Target: molybdenum cofactor guanylyltransferase from Erythrobacter mangrovi, possibly a single domain of it.

Target sequence: MGGQKPARELGGVSLFRRMSDWAGAQSDLVAISLRDARKSPDRNLPLLIDLEGNLGPIAALHSALAFAKDRGRCSVLLVGCDQPFLPVDLLARLNEELGDSPAVIPVCEGRPQSLAALWRSDPAHLEAFIRSGGRAIWRYADEIGAKRLRWDKSPGKDPFFDVNDMESLAEAERRMRDE

Starting minibinder sequence: SEDELIERLRRAVRASADLREELRRRGGGSSVTVIFFRMELPPGATPEERRAFRAFVREAIEWFEEQIRRLRRRLRQ

Computed backbone of the complex, before any changes:
């Protein structure tokens, strides 16, 4: 269990390189939250500080919101490192939808994509949620009233497709060959 | 070591962000959004998962160091 992680290659290019090139084309500031869960709590890159015993996506969201707030950036697009087909216009469309809302979550085929969502940089609100016992990013999204944005796709071409094991890697390679 | 790789990545991410901020202060336009990647090594990670994690960290270091070089060239102009 745990699966094969995103160090894999797709078409001879690492998943990270594909995703980082995609990110750099959309924003001038890209950062990483890196966590080794085997180590003592709170050893996270680059900016997870002071969250106790917290694991999973909500810790990454907090570190991202704090990083962005500290640098005067209005929002965070938080993505995983295993989605090689993210749309080139993802940030632009989420920004158009954001308005006064605290966040926008794309929904593709009825599935919310919380790890491809746009969040206003409000670390204090998230801290309060965590302090009250909240742990699930989707519950946080519900509590703050995040918008949902329906994301249409071409048949057989899920843009939010995750590569998280050998089967999904093989499927991603087939998809690339058919293009 | 793994800890050395992680610390190198931390430094590279910070340095890249500092250089972006310096370019912004010179009147360069900037995005209002940070794109943030999440990577976690799960509890009980296998040797294969640890190798993949180290490969990810090395790839990330290379990418951020490339950005640093590009930013330094722009700042010298």

All structures and binding effects described here are inferred by computation, not measured.

The first candidate makes two replacements in the binder's first helix, D3N and L9R. Asp3 forms a salt bridge with target Lys39, and Leu9 rests against target Ile32. Predicted affinity decreases sharply, so the starting design remains the running best. Asn3 finds no steady partner, while Arg9 lies against target Leu34, Leu45 and Leu47. Losing an ion pair and placing a charge among leucines could both contribute.

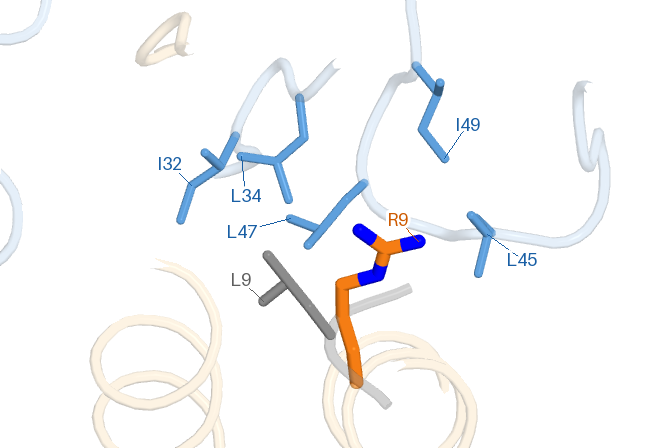
L9R near target Ile32, Leu34, Leu45 and Leu47, with the old side chain gray, the new one orange and target residues blue. Only one of the repeated predictions is pictured each time, with dashes for its possible hydrogen bonds; some don't hold up in repeat predictions, and the text doesn't count them.

T33V and F37L alter the binder's strand. Thr33 hydrogen-bonds to target Ser75, while Phe37 touches target Phe16, Met19, Ser20, Ala23, Val30 and Val79. The pair is expected to hurt. Val33 only grazes the target, and Leu37 loses backbone pairing with target Ala31. Valine lacks threonine's hydroxyl, which may matter, but the two effects cannot be separated.

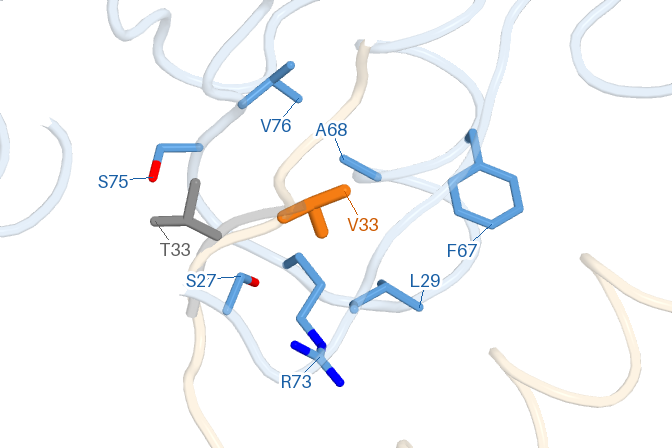
T33V with target Ser27, Leu29 and Ser75.

R24M replaces a first-helix arginine that hydrogen-bonds to the backbone of target Arg71 and sits near the like charge of target Arg73. This candidate is less likely to bind, by the model. Met24 touches target Asp28 and Arg73 but cannot donate the hydrogen bond, which seems to be worth more than relief from repulsion.

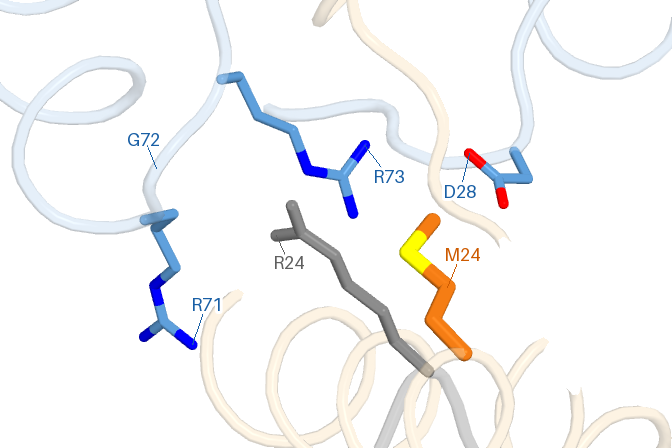
R24M beside target Asp28, Arg71 and Arg73.

In the second helix, F53Y changes a ring that contacts target Leu34, and E59D shortens a side chain that hydrogen-bonds to target Ser14 and touches Phe16. The combination is predicted to be deleterious. Asp59 keeps both contacts and adds a salt bridge to target Arg17, but Tyr53 only brushes target Leu34. Looser nonpolar packing may outweigh the new ion pair.

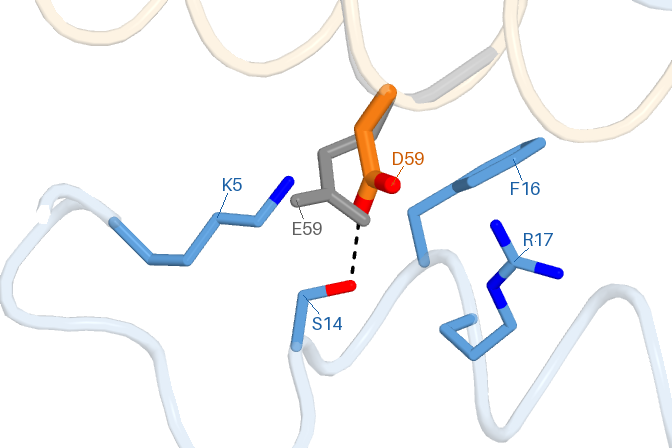
E59D among target Ser14, Phe16 and Arg17.

F37I acts alone on the strand, where Phe37 reaches target Met19, Ser20 and their neighbors while its backbone pairs with target Ala31 and Ser33. Predicted affinity increases greatly, and this becomes the running best. Ile37 keeps the pairing and contacts target Met19, Ser20 and Cys81, while binder Arg38 gains a backbone hydrogen bond to that cysteine. A compact, beta-branched residue favors strand geometry and may let the backbone seat better.

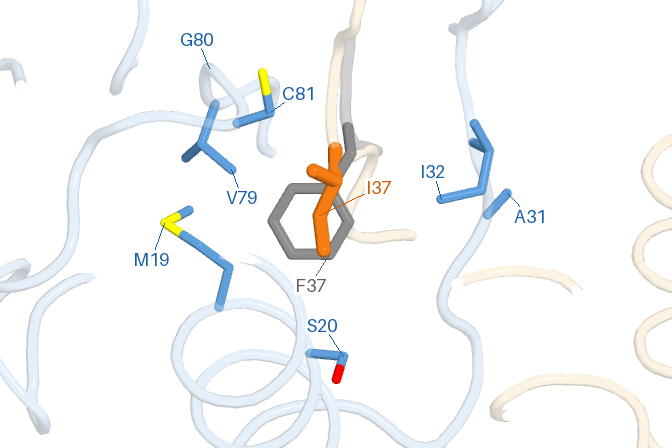
F37I with target Met19, Ser20 and Cys81.

On that background come S16H and R38Q. Ser16, in the first helix, has no steady target contact; Arg38, on the strand, touches target Ser33 and Ala60. The pair is expected to help, and both replacements join F37I in the running best. His16 reaches target Leu29, and Gln38 retains target Ser33 and the backbone bonds to target Val79 and Cys81. The gain could reflect added helix packing, a smaller neutral residue on the strand, or both.

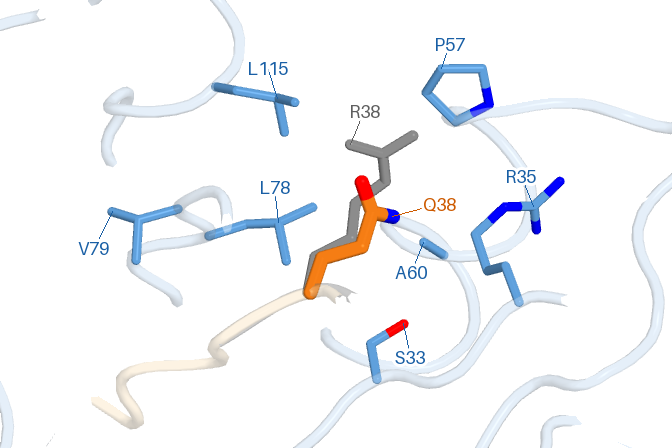
R38Q near target Ser33, Ala60 and Val79.

E40M removes the strand's salt bridge to target Arg35, and F64H replaces a second-helix ring lying over target Val30, Ala31 and Ile32. The candidate is predicted to be strongly deleterious and is dropped. Met40 still touches target Arg35 without pairing its charge, and His64 makes only glancing contact. Either the lost ion pair or a polar ring on a nonpolar patch could be responsible.

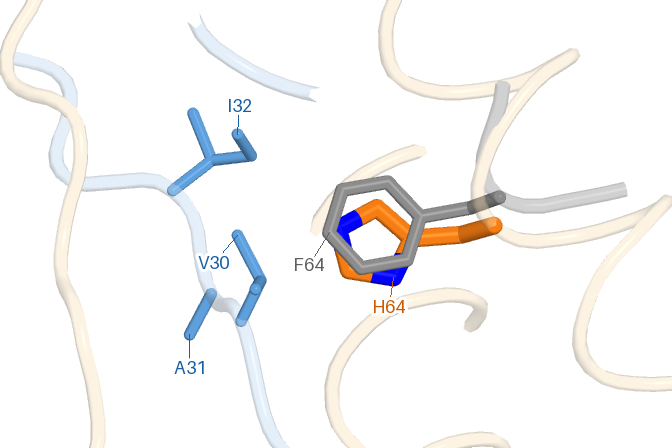
F64H with target Val30, Ala31 and Ile32.

Next are I35W and E48D. On the strand, Ile35 fits against target Ala23, Ser27 and Leu77; in the second helix, Glu48 touches target Gln4. By the model, binding becomes much less likely. Asp48 loses its contact and the binder shifts, with Trp35 taking over partners of binder Phe36, including target Ala64, Phe67 and Leu78. The indole may be too large for the original site, pushing the strand out of register.

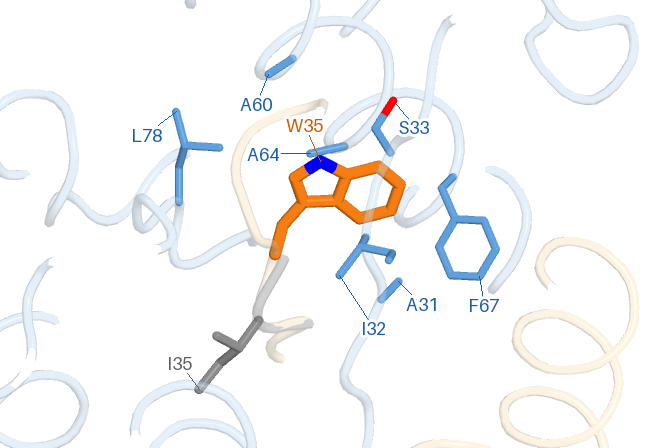
I35W among target Ala64, Phe67 and Leu78.

T33A and I37Y replace the strand's hydrogen-bonding partner for target Ser75 and the residue facing target Met19, Ser20 and Cys81. Predicted affinity decreases. In a shifted pose, Ala33 pairs with the backbone of target Ser75 and Leu77, as binder Val34 does in the running best, and Tyr37 moves to target Pro57 and Ala60. This suggests a slipped strand, which either replacement might cause.

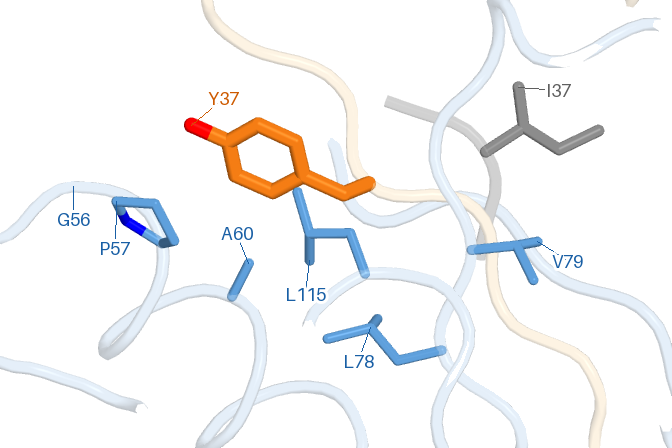
I37Y near target Pro57, Ala60 and Val79, with the old binder laid onto the new pose.

I37E with E40M moves a negative charge along the strand, from the partner of target Arg35 to the position beside target Met19 and Cys81. The change is expected to hurt. The binder repositions, leaving Glu37 against target Ala60 and Met40 along target Leu34, Arg35 and Asp36 without a salt bridge. A carboxylate probably suits isoleucine's largely nonpolar site poorly, though it is not tested alone.

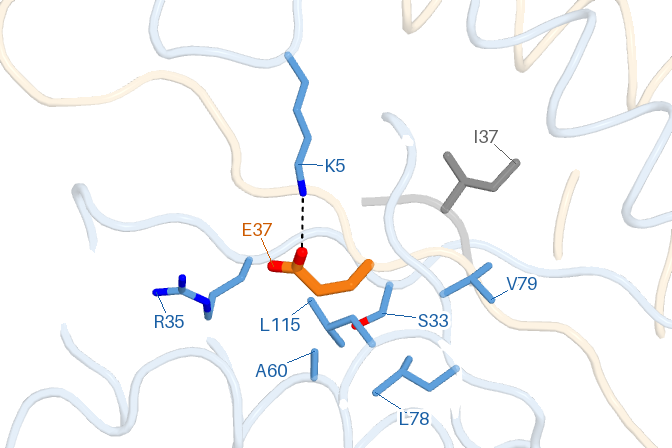
I37E near target Ala60 and Val79, with the old binder superimposed on the new pose.

S31I and I35L follow. Ser31, in the loop before the strand, touches target Ser27 and bonds through its backbone to target Asp28 and Arg73; Ile35 meets target Ala23, Ser27 and Leu77. Predicted affinity decreases steeply. Ile31 loses those hydrogen bonds, whereas Leu35 keeps its backbone pairing and reaches target Trp22 and Gln26. A disturbed loop or the loss of beta-branching on the strand may be the cost.

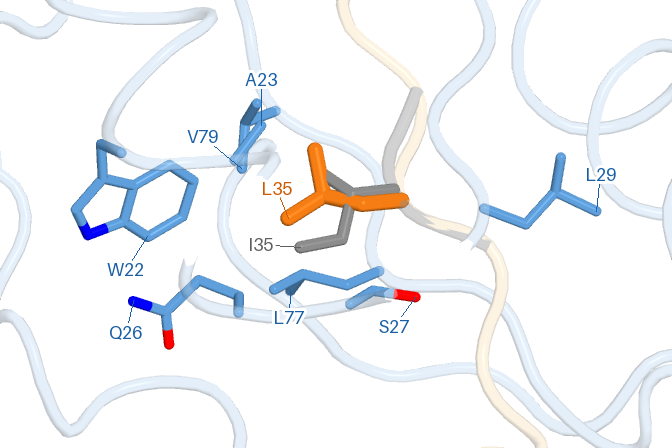
I35L with target Trp22, Ala23, Gln26 and Leu77.

L9N puts an amide in place of the first-helix leucine that covers target Ile32 and Leu34. It is predicted to be deleterious. Asn9 still touches target Leu34 and hydrogen-bonds to the backbone of target Ile32, but both it and binder Val13 lose packing against that isoleucine. The polar bond apparently does not repay the lost hydrophobic cover.

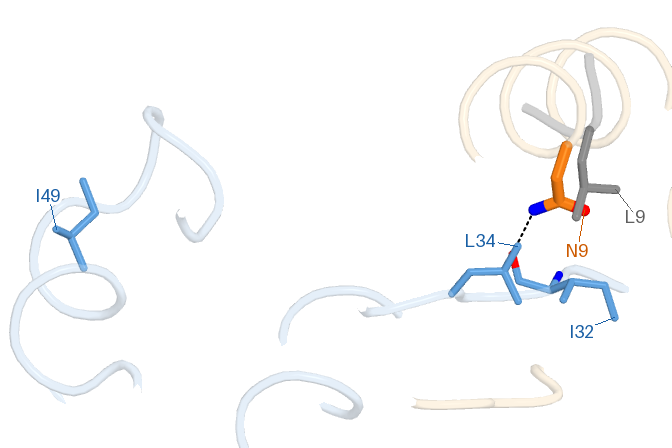
L9N beside target Ile32, Leu34 and Ile49.

F36N and Q38D change the middle of the strand. Phe36 nestles among target residues including Ala64, Phe67 and Leu78, and Gln38 touches target Ser33 and pairs with Val79 and Cys81. The model makes this candidate less likely to bind. The pose moves: Asn36 contacts target Ala60, and Asp38 trades its backbone bonds for a salt bridge to target Lys5. Losing the aromatic anchor and that pairing plausibly outweighs the new bridge.

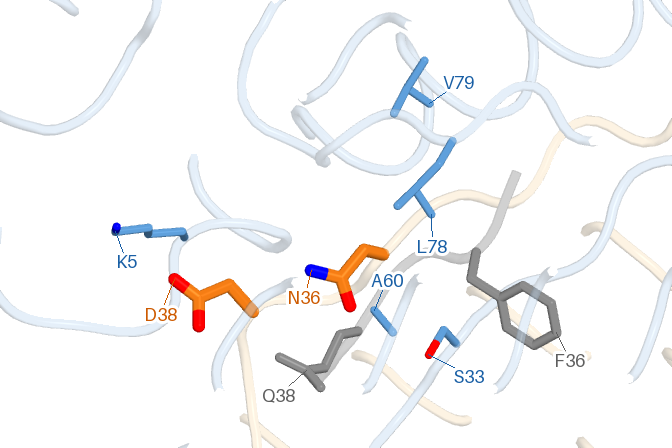
F36N and Q38D near target Lys5, Ala60 and Val79, with the old binder overlaid on the new pose.

D18S replaces the first helix's salt-bridge partner for target Arg71, while I35F enlarges the strand residue next to target Ala23, Ser27 and Leu77. Together they are expected to hurt badly. Ser18 has no lasting contact, and Phe35 merely skims target Ala31 and Leu77, its backbone pairing gone. As with tryptophan, the ring may not fit, although the missing salt bridge could also matter.

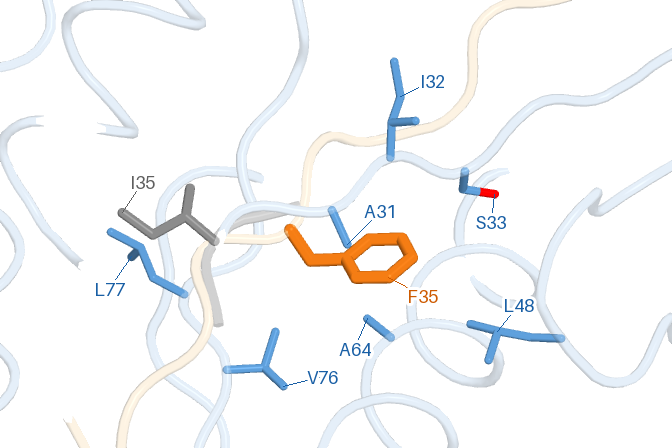
I35F with target Ala31, Ile32 and Leu77.

M39Q alters a strand residue touching target Leu34 and Cys81, and E59H alters the second helix's contact with target Ser14 and Phe16. Predicted affinity decreases greatly. Gln39 keeps methionine's contacts, while His59 stays against target Phe16 but loses the hydrogen bond to target Ser14. The contacts hardly explain so large a drop; burying a polar amide may add a hidden cost.

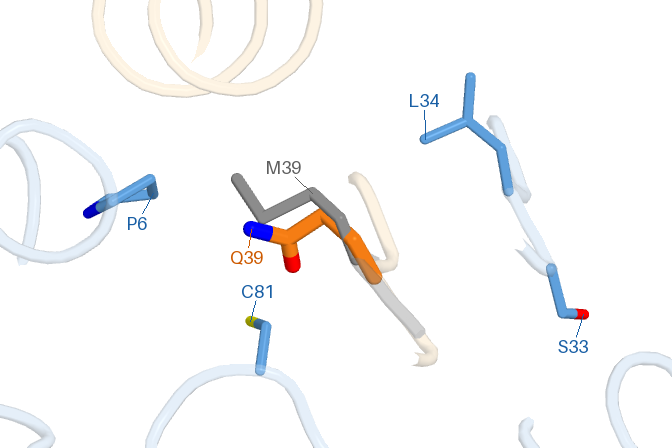
M39Q among target Pro6, Leu34 and Cys81.

I37F restores the starting residue where Ile37 meets target Met19, Ser20 and Cys81. The reversal is predicted to be deleterious. Phe37 spreads to target Ala23, Val30, Ile32 and Val79, yet binder Gln38 loses its backbone bond to target Cys81. This mirrors F37I and supports the idea that seating the strand matters more here than broad side-chain contact.

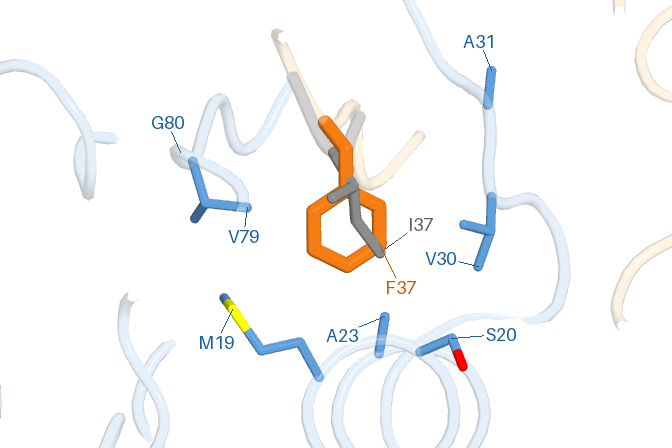
I37F with target Met19, Ser20, Ala23 and Val30.

L9Y and E59R change one residue in each helix: Leu9 lies against target Ile32 and Leu34, and Glu59 hydrogen-bonds to target Ser14. The candidate is far less likely to bind, by the model. Tyr9 keeps leucine's partners and bonds to the backbone of target Ile32, but binder Ile6 and Val13 lose nearby packing. Arg59 touches target Ser14 without the hydrogen bond. Crowding by tyrosine and charge reversal at binder position 59 are both plausible causes.

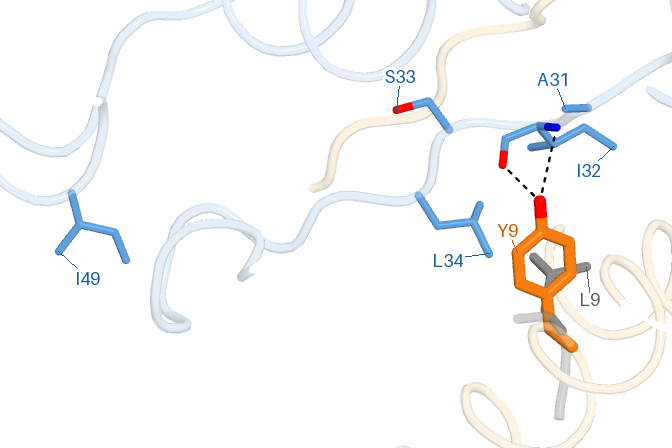
L9Y beside target Ala31, Ile32 and Leu34.

The best design overall is the sixth candidate, carrying S16H, F37I and R38Q. Its interface is modelled with confidence, and its predicted affinity is far above that of the start.

Final sequence: SEDELIERLRRAVRAHADLREELRRRGGGSSVTVIFIQMELPPGATPEERRAFRAFVREAIEWFEEQIRRLRRRLRQ

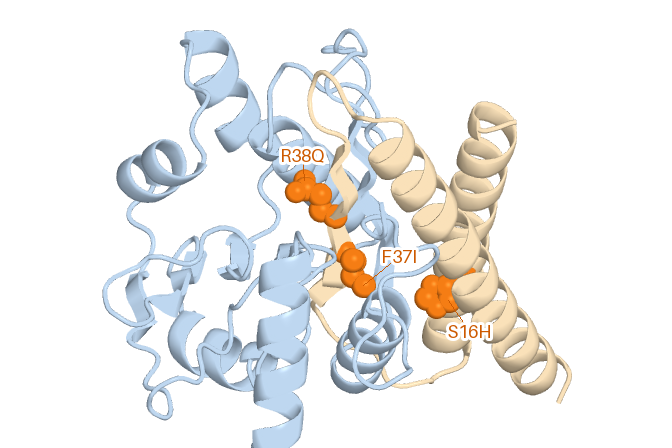
The final complex, with the target pale blue, the binder pale orange and the side chains changed by S16H, F37I and R38Q as orange spheres.

The predictions favor a binder whose residues 32 to 41 pair, backbone to backbone, with target segments Leu29 to Ala37 and Cys74 to Cys81. The clearest preference on this strand is for compact, beta-branched Ile37 over phenylalanine. Paired replacements suggest, less firmly, keeping the binder's small Ser31, hydroxyl-bearing Thr33, beta-branched Ile35, aromatic Phe36 and nonpolar Met39, and adopting neutral Gln38 together with His16.

From the helices, the favored design covers the target's Val30 to Leu34 stretch with nonpolar Leu9, Phe53 and Phe64. Binder Arg24 donates a hydrogen bond to the backbone of target Arg71, and the acidic binder residues Asp3, Asp18, Glu40 and Glu59 meet target Lys39, Arg71, Arg35 and Ser14, respectively. The predictions disfavor candidates with aromatic rings at binder positions 35 or 37, polar groups at the nonpolar contacts, or a shifted strand, even when they gain a salt bridge or hydrogen bond in exchange.